The target is a bacterial Xcc1710-like domain-containing protein: MLHQQSTPNVNTIRAIEPGRIKINDQFYDNSLLVTAEIIDNNWIVNKPEELTVEIIEELLNHQPEIIIIGSGLKHHFLDPMLTLTATQQGIGIEIMTTEAACHTYNILIGEDRDVLAALII

The starting binder is a nanobody, numbered sequentially along its chain: EVQLQESGGGLVQAGGSLRLSCAASGSISRFGALGWYRQAPGKQREVVAVILKSGKLAYVDSVKGRFTISRDNAKNTVYLQMNSLKPEDTAVYYCNVYDSEKGESGEWGKGTLVTVSS

Computed backbone of the complex, before any changes:
């Protein structure tokens, strides 16, 4: 009889540790984008101050229901000019610490929401 | 540091039109976003319209179809065409820039008062 281990159908954040997060069975120690279907670990943003208009536009091009930005260890606020472009497209956009973003992502994924998490590590 | 000066406000009847101008002391072409804000008496300043460096536009729902933001990089000027004005549009209007190098808005000007009478 084969032992069958249940695996998630969607990318799920399993652990949050200083300087890295575990998604499914793998740790990541650099900033990344994660959705139910993709993990893009080539995201070049290392600090929330590096969030440019161009970066926000790239996130919007994914066309999710909601974007959750993890700002790292410290709280950060998005400029209203950046949030207006998202909300006009009907895309929610929120920023919070990376730890809070990971928890929020898992909740939204568990509700079958179309969420993109952009996590600064 | 770019300084901004708003003009074109005034008193107008409901249903009327105004065009606001925002003259910059230097080049505006380098900023990732340019925008108009407004502040009604006793309210917080809110963003109204944005034009991105890419050319993409965004408007708050209450002004969609009535207001048009535009830019003239050669004149270092941002415009807000306001049509079908309503009394709830009464506010001091400000322009600003988003400086992507600093990750923040620029300095505020004095604004221009728009009063829409019913």
């Amino acid at each position: 009889m084969l032992h069958q281990q249940s695996t998630p159908n969607v990318n799920t954040i399993r652990a949050i540790e200083p300087g890295r997060i575990k998604i499914n069975d793998q740790f990541y120690d650099n900033s990344l984008l994660v959705t139910a279907e993709i993990i893009d670990n080539n995201w070049i943003v290392n600090k929330p101050e590096e969030l440019t208009v161009e970066i926000i536009e790239e996130l919007l091009n994914h066309q999710p229901e909601i974007i959750i930005i993890g700002s790292g260890l410290k709280h950060h606020f998005l400029d209203p000019m950046l949030t207006l472009t998202a909300t006009q497209q009907g895309i929610g956009i929120e920023i919070m610490t990376t730890e809070a973003a990971c928890h929020t992502y898992n909740i939204l994924i568990g509700e079958d929401r179309d969420v993109l998490a952009a996590l600064i590590i | 540091e770019v300084q901004l000066q708003e003009s074109g406000g005034g008193l107008v009847q409901a249903g009327g039109s105004l065009r606001l101008s925002c003259a910059a002391s230097g080049s505006i072409s380098r900023f990732g976003a340019l925008g108009w804000y407004r502040q009604a008496p006793g309210k917080q300043r809110e963003v109204v319209a944005v034009i991105l460096k890419s050319g993409k536009l965004a408007y708050v729902d209450s002004v969609k179809g009535r207001f048009t933001i535009s830019r003239d990089n050669a004149k270092n000027t941002v415009y807000l065409q306001m049509n079908s004005l309503k009394p709830e549009d009464t506010a001091v209007y400000y322009c600003n820039v988003y400086d992507s190098e600093k990750g923040e808005s620029g300095e505020w000007g004095k604004g221009t008062l728009v009063t829409v009478s019913s």

All structures here are computed, and so is every judgment of whether a change helps, harms or preserves binding.

The first mutant changes Gly32 to Asp in CDR1, where the glycine only grazes target Val53. It is expected to bind on par with the parent, the best design so far, and is not kept. Asp32 rests against Val53 and binder Val50 reaches target Leu84, but binder Tyr98 loses Val53, so gains and losses may cancel.

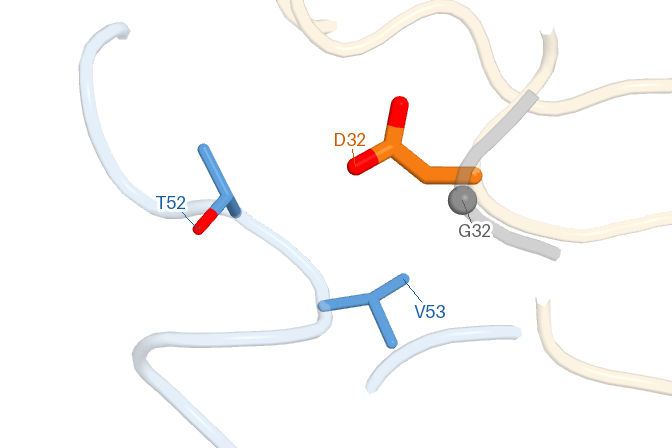
Gly32 to Asp near target Thr52 and Val53, with the old side chain gray, the new one orange and target residues blue. Here and below, any dashes link polar atoms that lie close in one sampled model; some don't hold up in repeat predictions, and the text doesn't count them.

Val50 to Met alters a CDR2 residue that lies against target Met81. Predicted binding is far weaker than the parent's. No reliable binding mode emerges, perhaps because the longer side chain crowds a close hydrophobic fit.

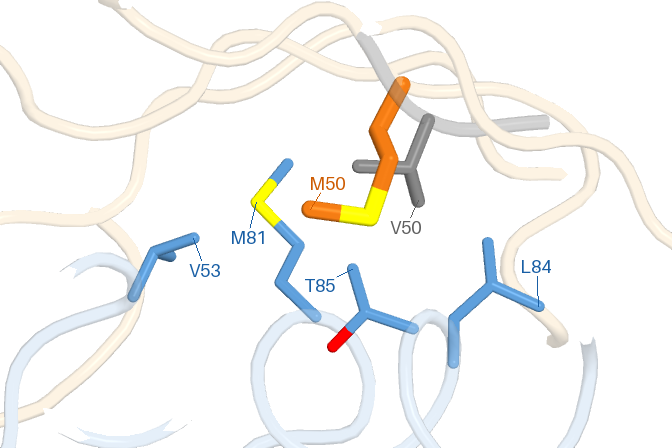
Val50 to Met with target Val53, Met81, Leu84 and Thr85.

Lys56 to Glu and Leu57 to Ala come together in CDR2. The lysine brushes target Glu57 and Gln89, and the leucine's backbone hydrogen-bonds to target Gln88. Modelled recognition of the target is much poorer, and the placement is uncertain. Repulsion from Glu57 or a less well supported backbone could be responsible.

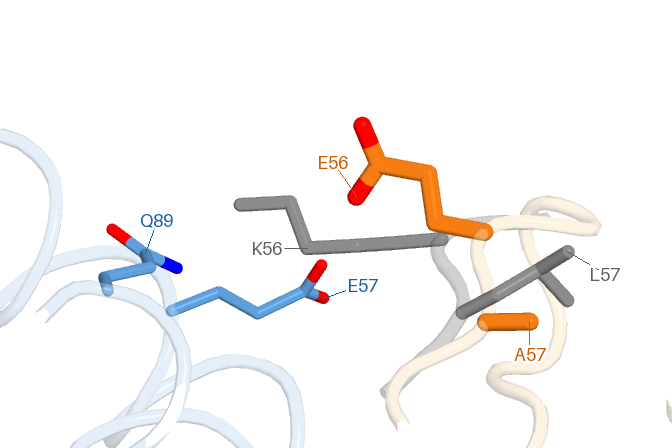
The Lys56 to Glu, Leu57 to Ala mutant laid onto the parent's pose, near target Glu57 and Gln89.

Ser54 to Asp replaces a CDR2 hydroxyl that hydrogen-bonds to target Glu57. The substitution is predicted to leave a poorer binder. The complex cannot be modelled with confidence, plausibly because two carboxylates would now face each other.

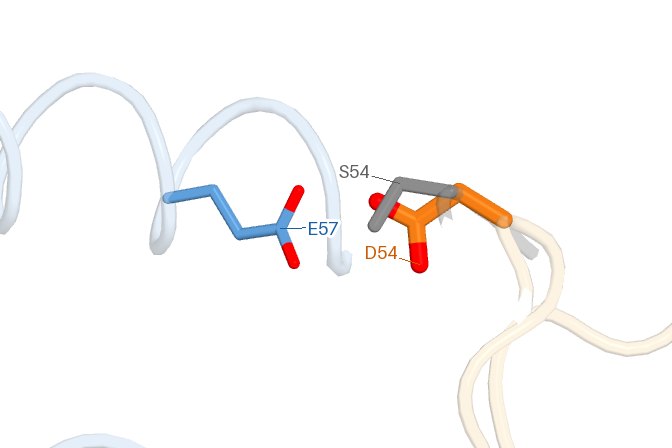
Ser54 to Asp beside target Glu57.

Leu52 to Met changes the CDR2 side chain nestled against target Val53, Glu57 and Thr85. With methionine installed, the binder is expected to be far inferior. It finds no convincing position, which suggests that leucine's branched shape matters as well as its hydrophobicity.

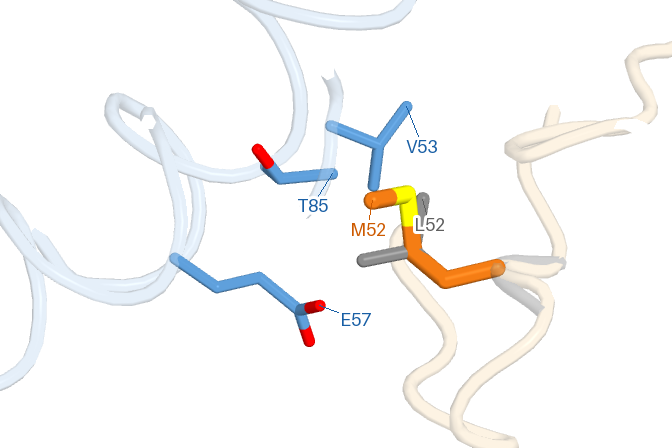
Leu52 to Met laid onto the parent's pose, with target Val53, Glu57 and Thr85.

Leu52 to Val shortens the same side chain. This mutant is predicted to be looser than the parent. The binder shifts: Val52 moves to target Met81, and other residues pick up target Pro80 and Thr83. Binder Tyr37 leaves Met81, and the hydrogen bonds from binder Ser54 and Leu57 disappear. Valine seems too short to hold the original alignment.

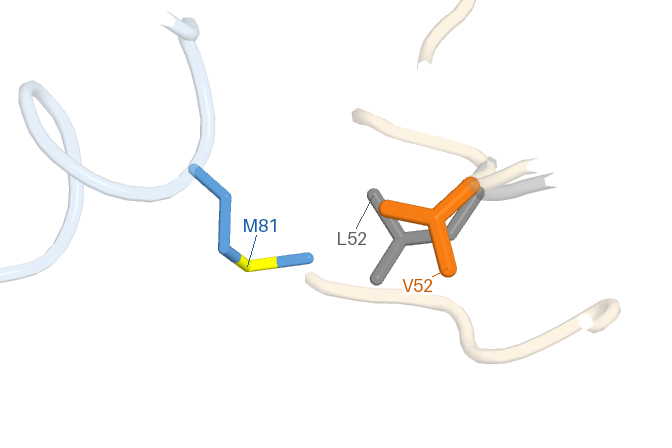
Leu52 to Val near target Met81, with the parent laid onto the new pose.

Leu34 to Asp in CDR1 is paired with Lys56 to Ser in CDR2. The leucine hardly reaches target Met81, and the lysine skims target Glu57 and Gln89. The mutant is expected to bind much more weakly than the parent. It has no dependable pose. Position 34 typically faces the nanobody core, where a charge would be costly, though the lysine's loss may also count.

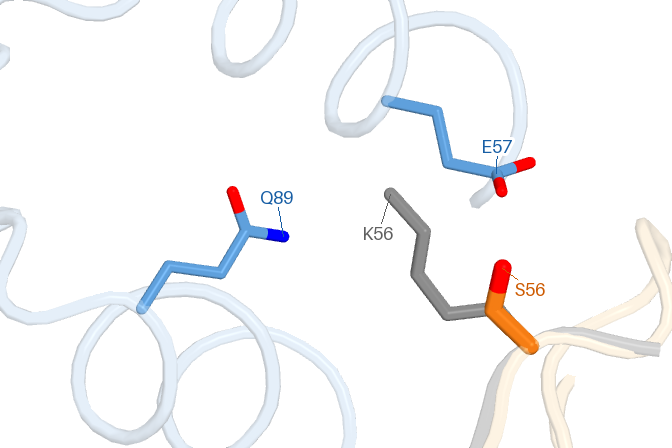
Lys56 to Ser laid onto the parent's pose, near target Glu57 and Gln89.

Ser105 to Arg lengthens a CDR3 residue that makes only glancing contact with target Asp79. Predicted binding is stronger, and this mutant becomes the parent. Arg105 forms a salt bridge with Asp79 and lies against target Met81, while binder Val50 adds target Leu84. Reach and complementary charge probably explain the gain.

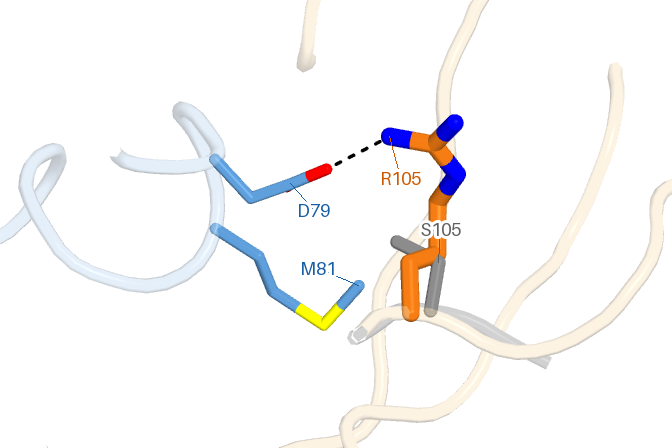
Ser105 to Arg with target Asp79 and Met81.

Gly32 to Thr in CDR1 accompanies Ser100 to Tyr in CDR3. The glycine grazes target Val53 and Glu54, and the serine rests on target Thr52. Computed recognition is far poorer than the parent's. No trustworthy complex results. The large ring may not fit beside Thr52, but its effect cannot be separated from the threonine's.

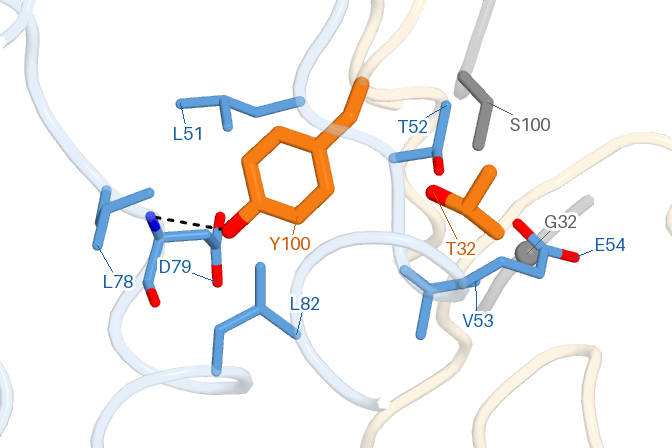
Ser100 to Tyr and Gly32 to Thr near target residues Leu51 through Glu54, Leu78, Asp79 and Leu82.

Val50 to Leu comes with Val97 to Ala in CDR3. Val50 now contacts target Met81 and Leu84, while Val97 only brushes Met81. The pair is predicted to leave a much poorer binder. Its placement is unresolved. Crowding at position 50 would agree with the methionine result, although the alanine may contribute.

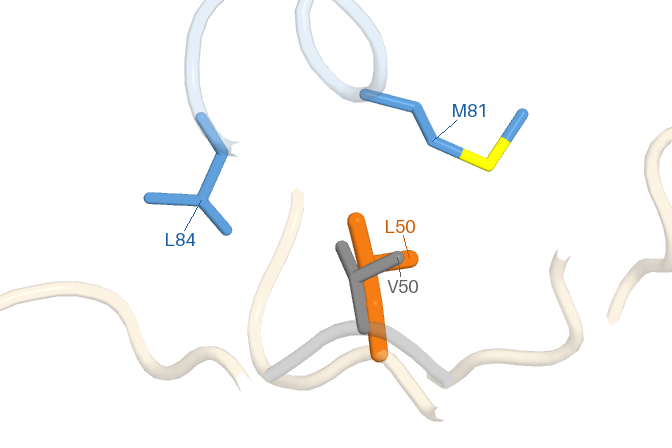
Val50 to Leu with target Met81 and Leu84.

Gly35 to Leu in CDR1 is combined with Arg105 to Tyr. The glycine sits just within reach of target Met81, which the arginine touches while pairing with target Asp79. With both installed, the binder is expected to be greatly inferior. No clear binding mode remains. Tyrosine cannot form the salt bridge, and leucine may take space that Met81 needs.

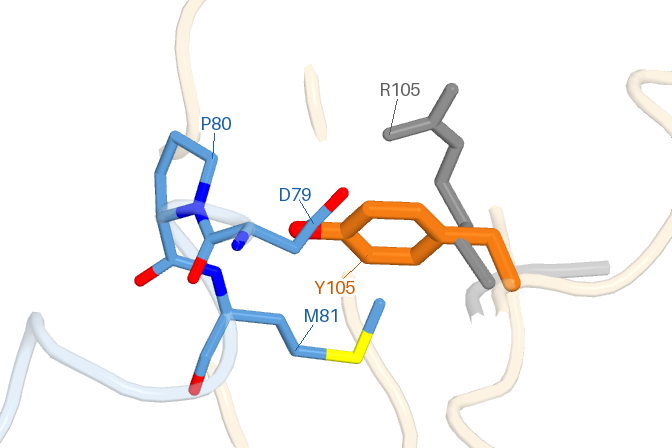
Arg105 to Tyr laid onto the parent's pose, with target Asp79, Pro80 and Met81.

Ser54 to Thr adds a methyl group to the residue hydrogen-bonded to target Glu57. Predicted binding is about the same as the parent's, and serine stays. Thr54 makes no lasting target contact, so the bond appears dispensable. The earlier aspartate therefore probably suffered from its charge.

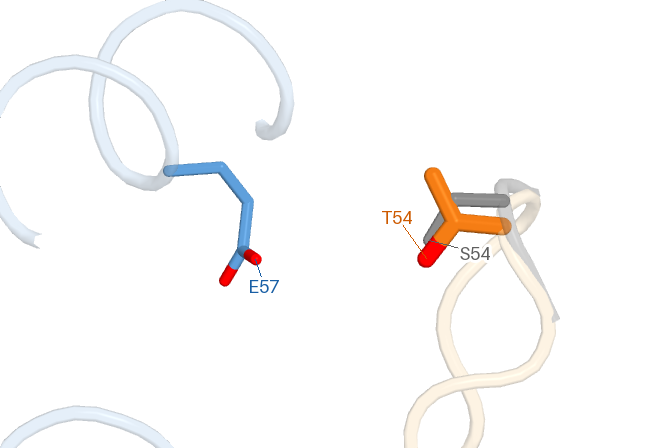
Ser54 to Thr beside target Glu57.

Ala33 to Thr enlarges a CDR1 residue that sits against target Met81 in the current parent. The mutant is expected to show far weaker binding. It cannot be placed reliably, and a branched, polar side chain may be too much for this snug nonpolar spot.

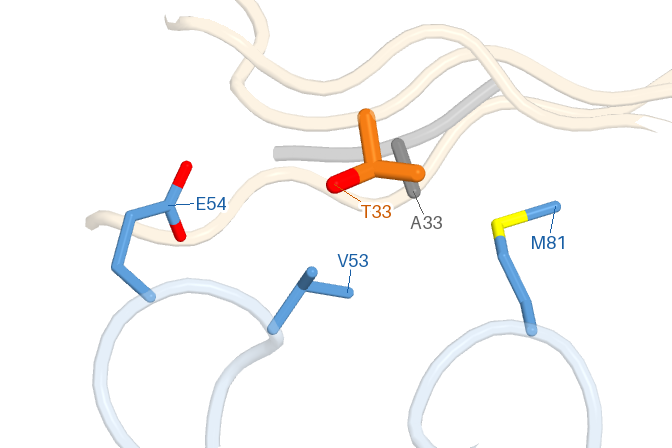
Ala33 to Thr with target Val53, Glu54 and Met81.

Ala58 to Val adds bulk in CDR2 where the alanine meets target Leu84, Thr85 and Gln88. Against the parent, predicted binding is much weaker. The pose becomes uncertain. Extra methyl groups could push away the neighbouring backbone that hydrogen-bonds to Gln88.

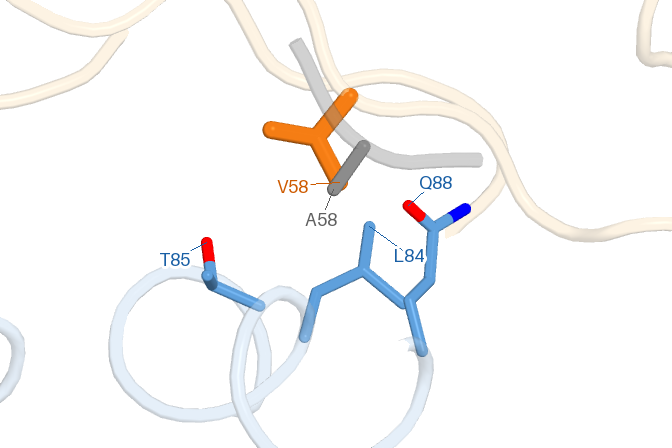
Ala58 to Val with target Leu84, Thr85 and Gln88.

Glu104 to Arg reverses the charge of a CDR3 residue with no consistent target contact. Modelled recognition is better, and the substitution is carried forward. Arg104 has no stable partner either, so contacts do not explain the result. Longer-range attraction to this acidic surface is one possibility.

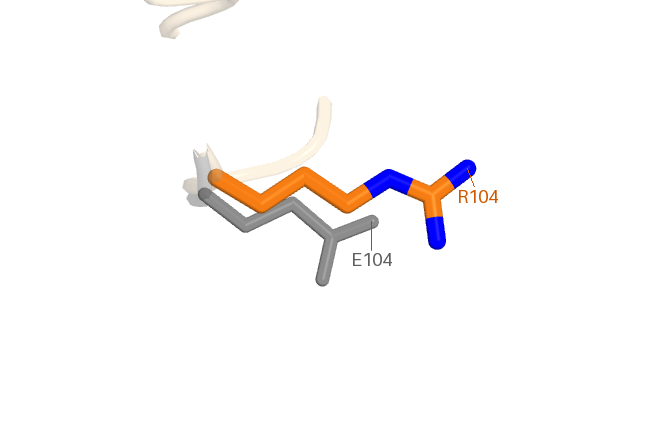
Glu104 to Arg, with no target residue close enough to be drawn.

Ser100 to Asp changes the CDR3 residue resting on target Thr52. It is predicted to leave a better binder and joins the parent. Asp100 keeps that contact and gains a hydrogen bond to the backbone of target Val53. A short carboxylate suits the free amides at the start of a helix, which may explain the benefit.

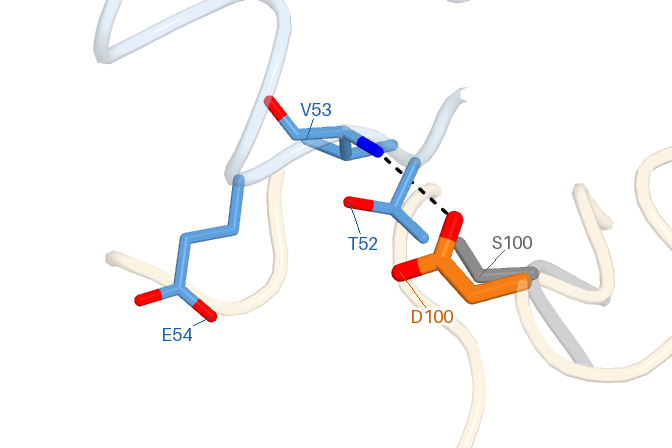
Ser100 to Asp with target Thr52, Val53 and Glu54.

Leu52 to Phe puts a ring where leucine contacts target Val53, Glu57 and Thr85. With it installed, the binder is expected to be inferior. Phe52 retains only Val53. Binder Val50 loses target Leu84, binder Ala58 loses Thr85, and binder Leu57 loses its bond to target Gln88. The ring probably props CDR2 away from the helix.

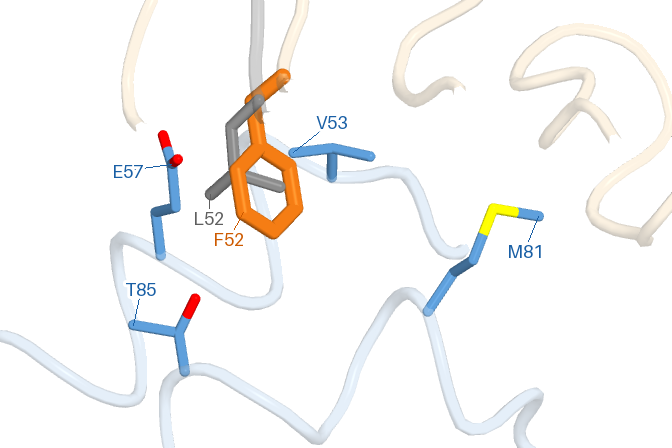
Leu52 to Phe with target Val53, Glu57, Met81 and Thr85.

Leu57 to Ile in CDR2 is made with Gly103 to Pro in CDR3. The leucine bonds to target Gln88 through its backbone, and the glycine skims target Glu49. This mutant is predicted to be tighter and becomes the parent. Ile57 keeps the bond, and Pro103 settles against target Glu50 and Thr52. Binder Ala58 and Tyr98 regain target Gln88 and Val53, respectively, and binder Asp100 adds a hydrogen bond to the backbone of target Glu54. Proline may stiffen the loop usefully, but neither substitution is tested alone.

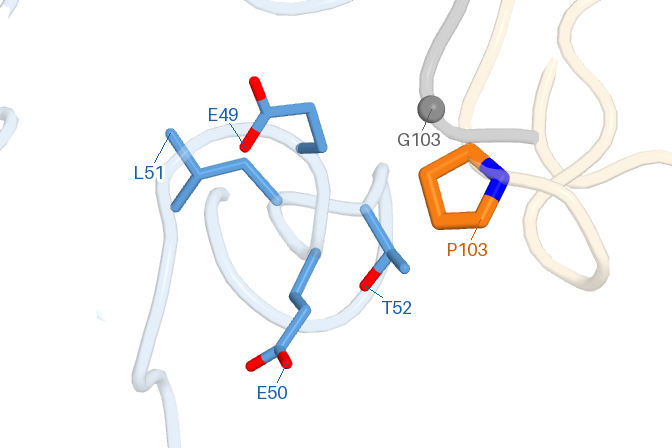
Gly103 to Pro with target Glu49, Glu50, Leu51 and Thr52.

Gly35 to Pro alters the CDR1 glycine lying just beside target Met81. The mutant is expected to bind far more weakly than the parent. Pro35 and binder Val47 now touch Met81, but binder Tyr37 loses it. Binder Val50 and Arg105 also stop packing against target Leu84 and Asp79, respectively. Proline probably crowds the methionine or distorts the supporting strand.

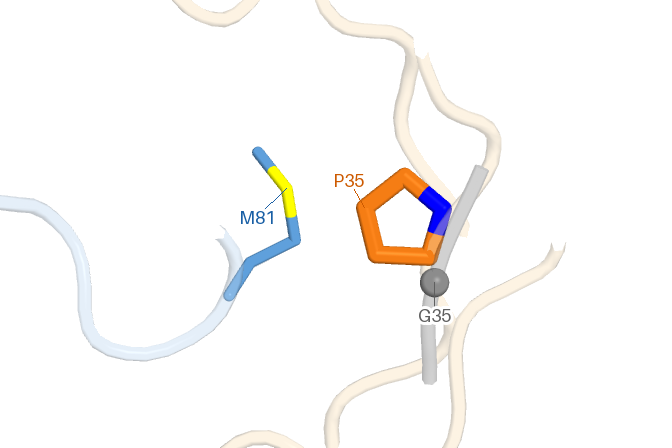
Gly35 to Pro beside target Met81.

The best design carries Leu57 to Ile, Ser100 to Asp, Gly103 to Pro, Glu104 to Arg and Ser105 to Arg. It has a confidently modelled interface and is predicted to bind far better than the starting nanobody.

Its sequence is: EVQLQESGGGLVQAGGSLRLSCAASGSISRFGALGWYRQAPGKQREVVAVILKSGKIAYVDSVKGRFTISRDNAKNTVYLQMNSLKPEDTAVYYCNVYDDEKPRRGEWGKGTLVTVSS

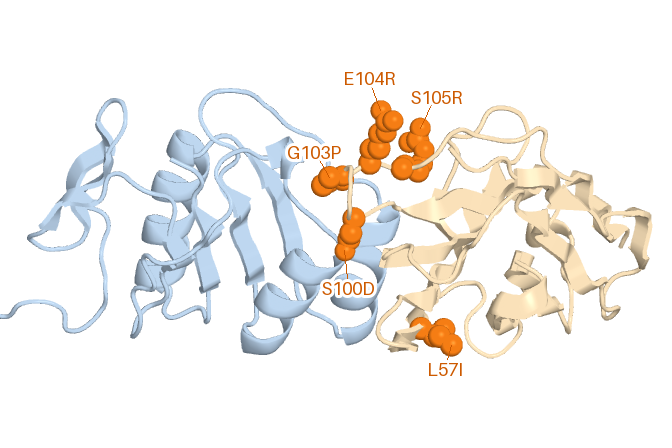
The final complex, with the target pale blue, the binder pale orange and side chains that differ from the start as orange spheres.

The predictions favor a close hydrophobic fit around target Met81 and Leu84, supplied by binder Ala33, Tyr37, Val47, Val50 and Tyr98, with glycine left at 35. Binder position 52 does best with leucine against target Val53, Glu57 and Thr85. Position 58 favors alanine, between the backbone hydrogen bonds from binder residues 57 and 59 to target Gln88.

In CDR3, the models favor Arg105 paired with target Asp79, and Tyr98 bonded to the backbone of target Leu51. They also favor Asp100 bonded to the backbone of target Val53 and Glu54, despite the latter's nearby negative charge. Arginine is preferred to glutamate at binder position 104, and Pro103 and Ile57 are supported as a pair. The changes to avoid are added bulk at binder positions 33, 35, 50 and 58, a differently shaped side chain at 52, and an acid facing target Glu57.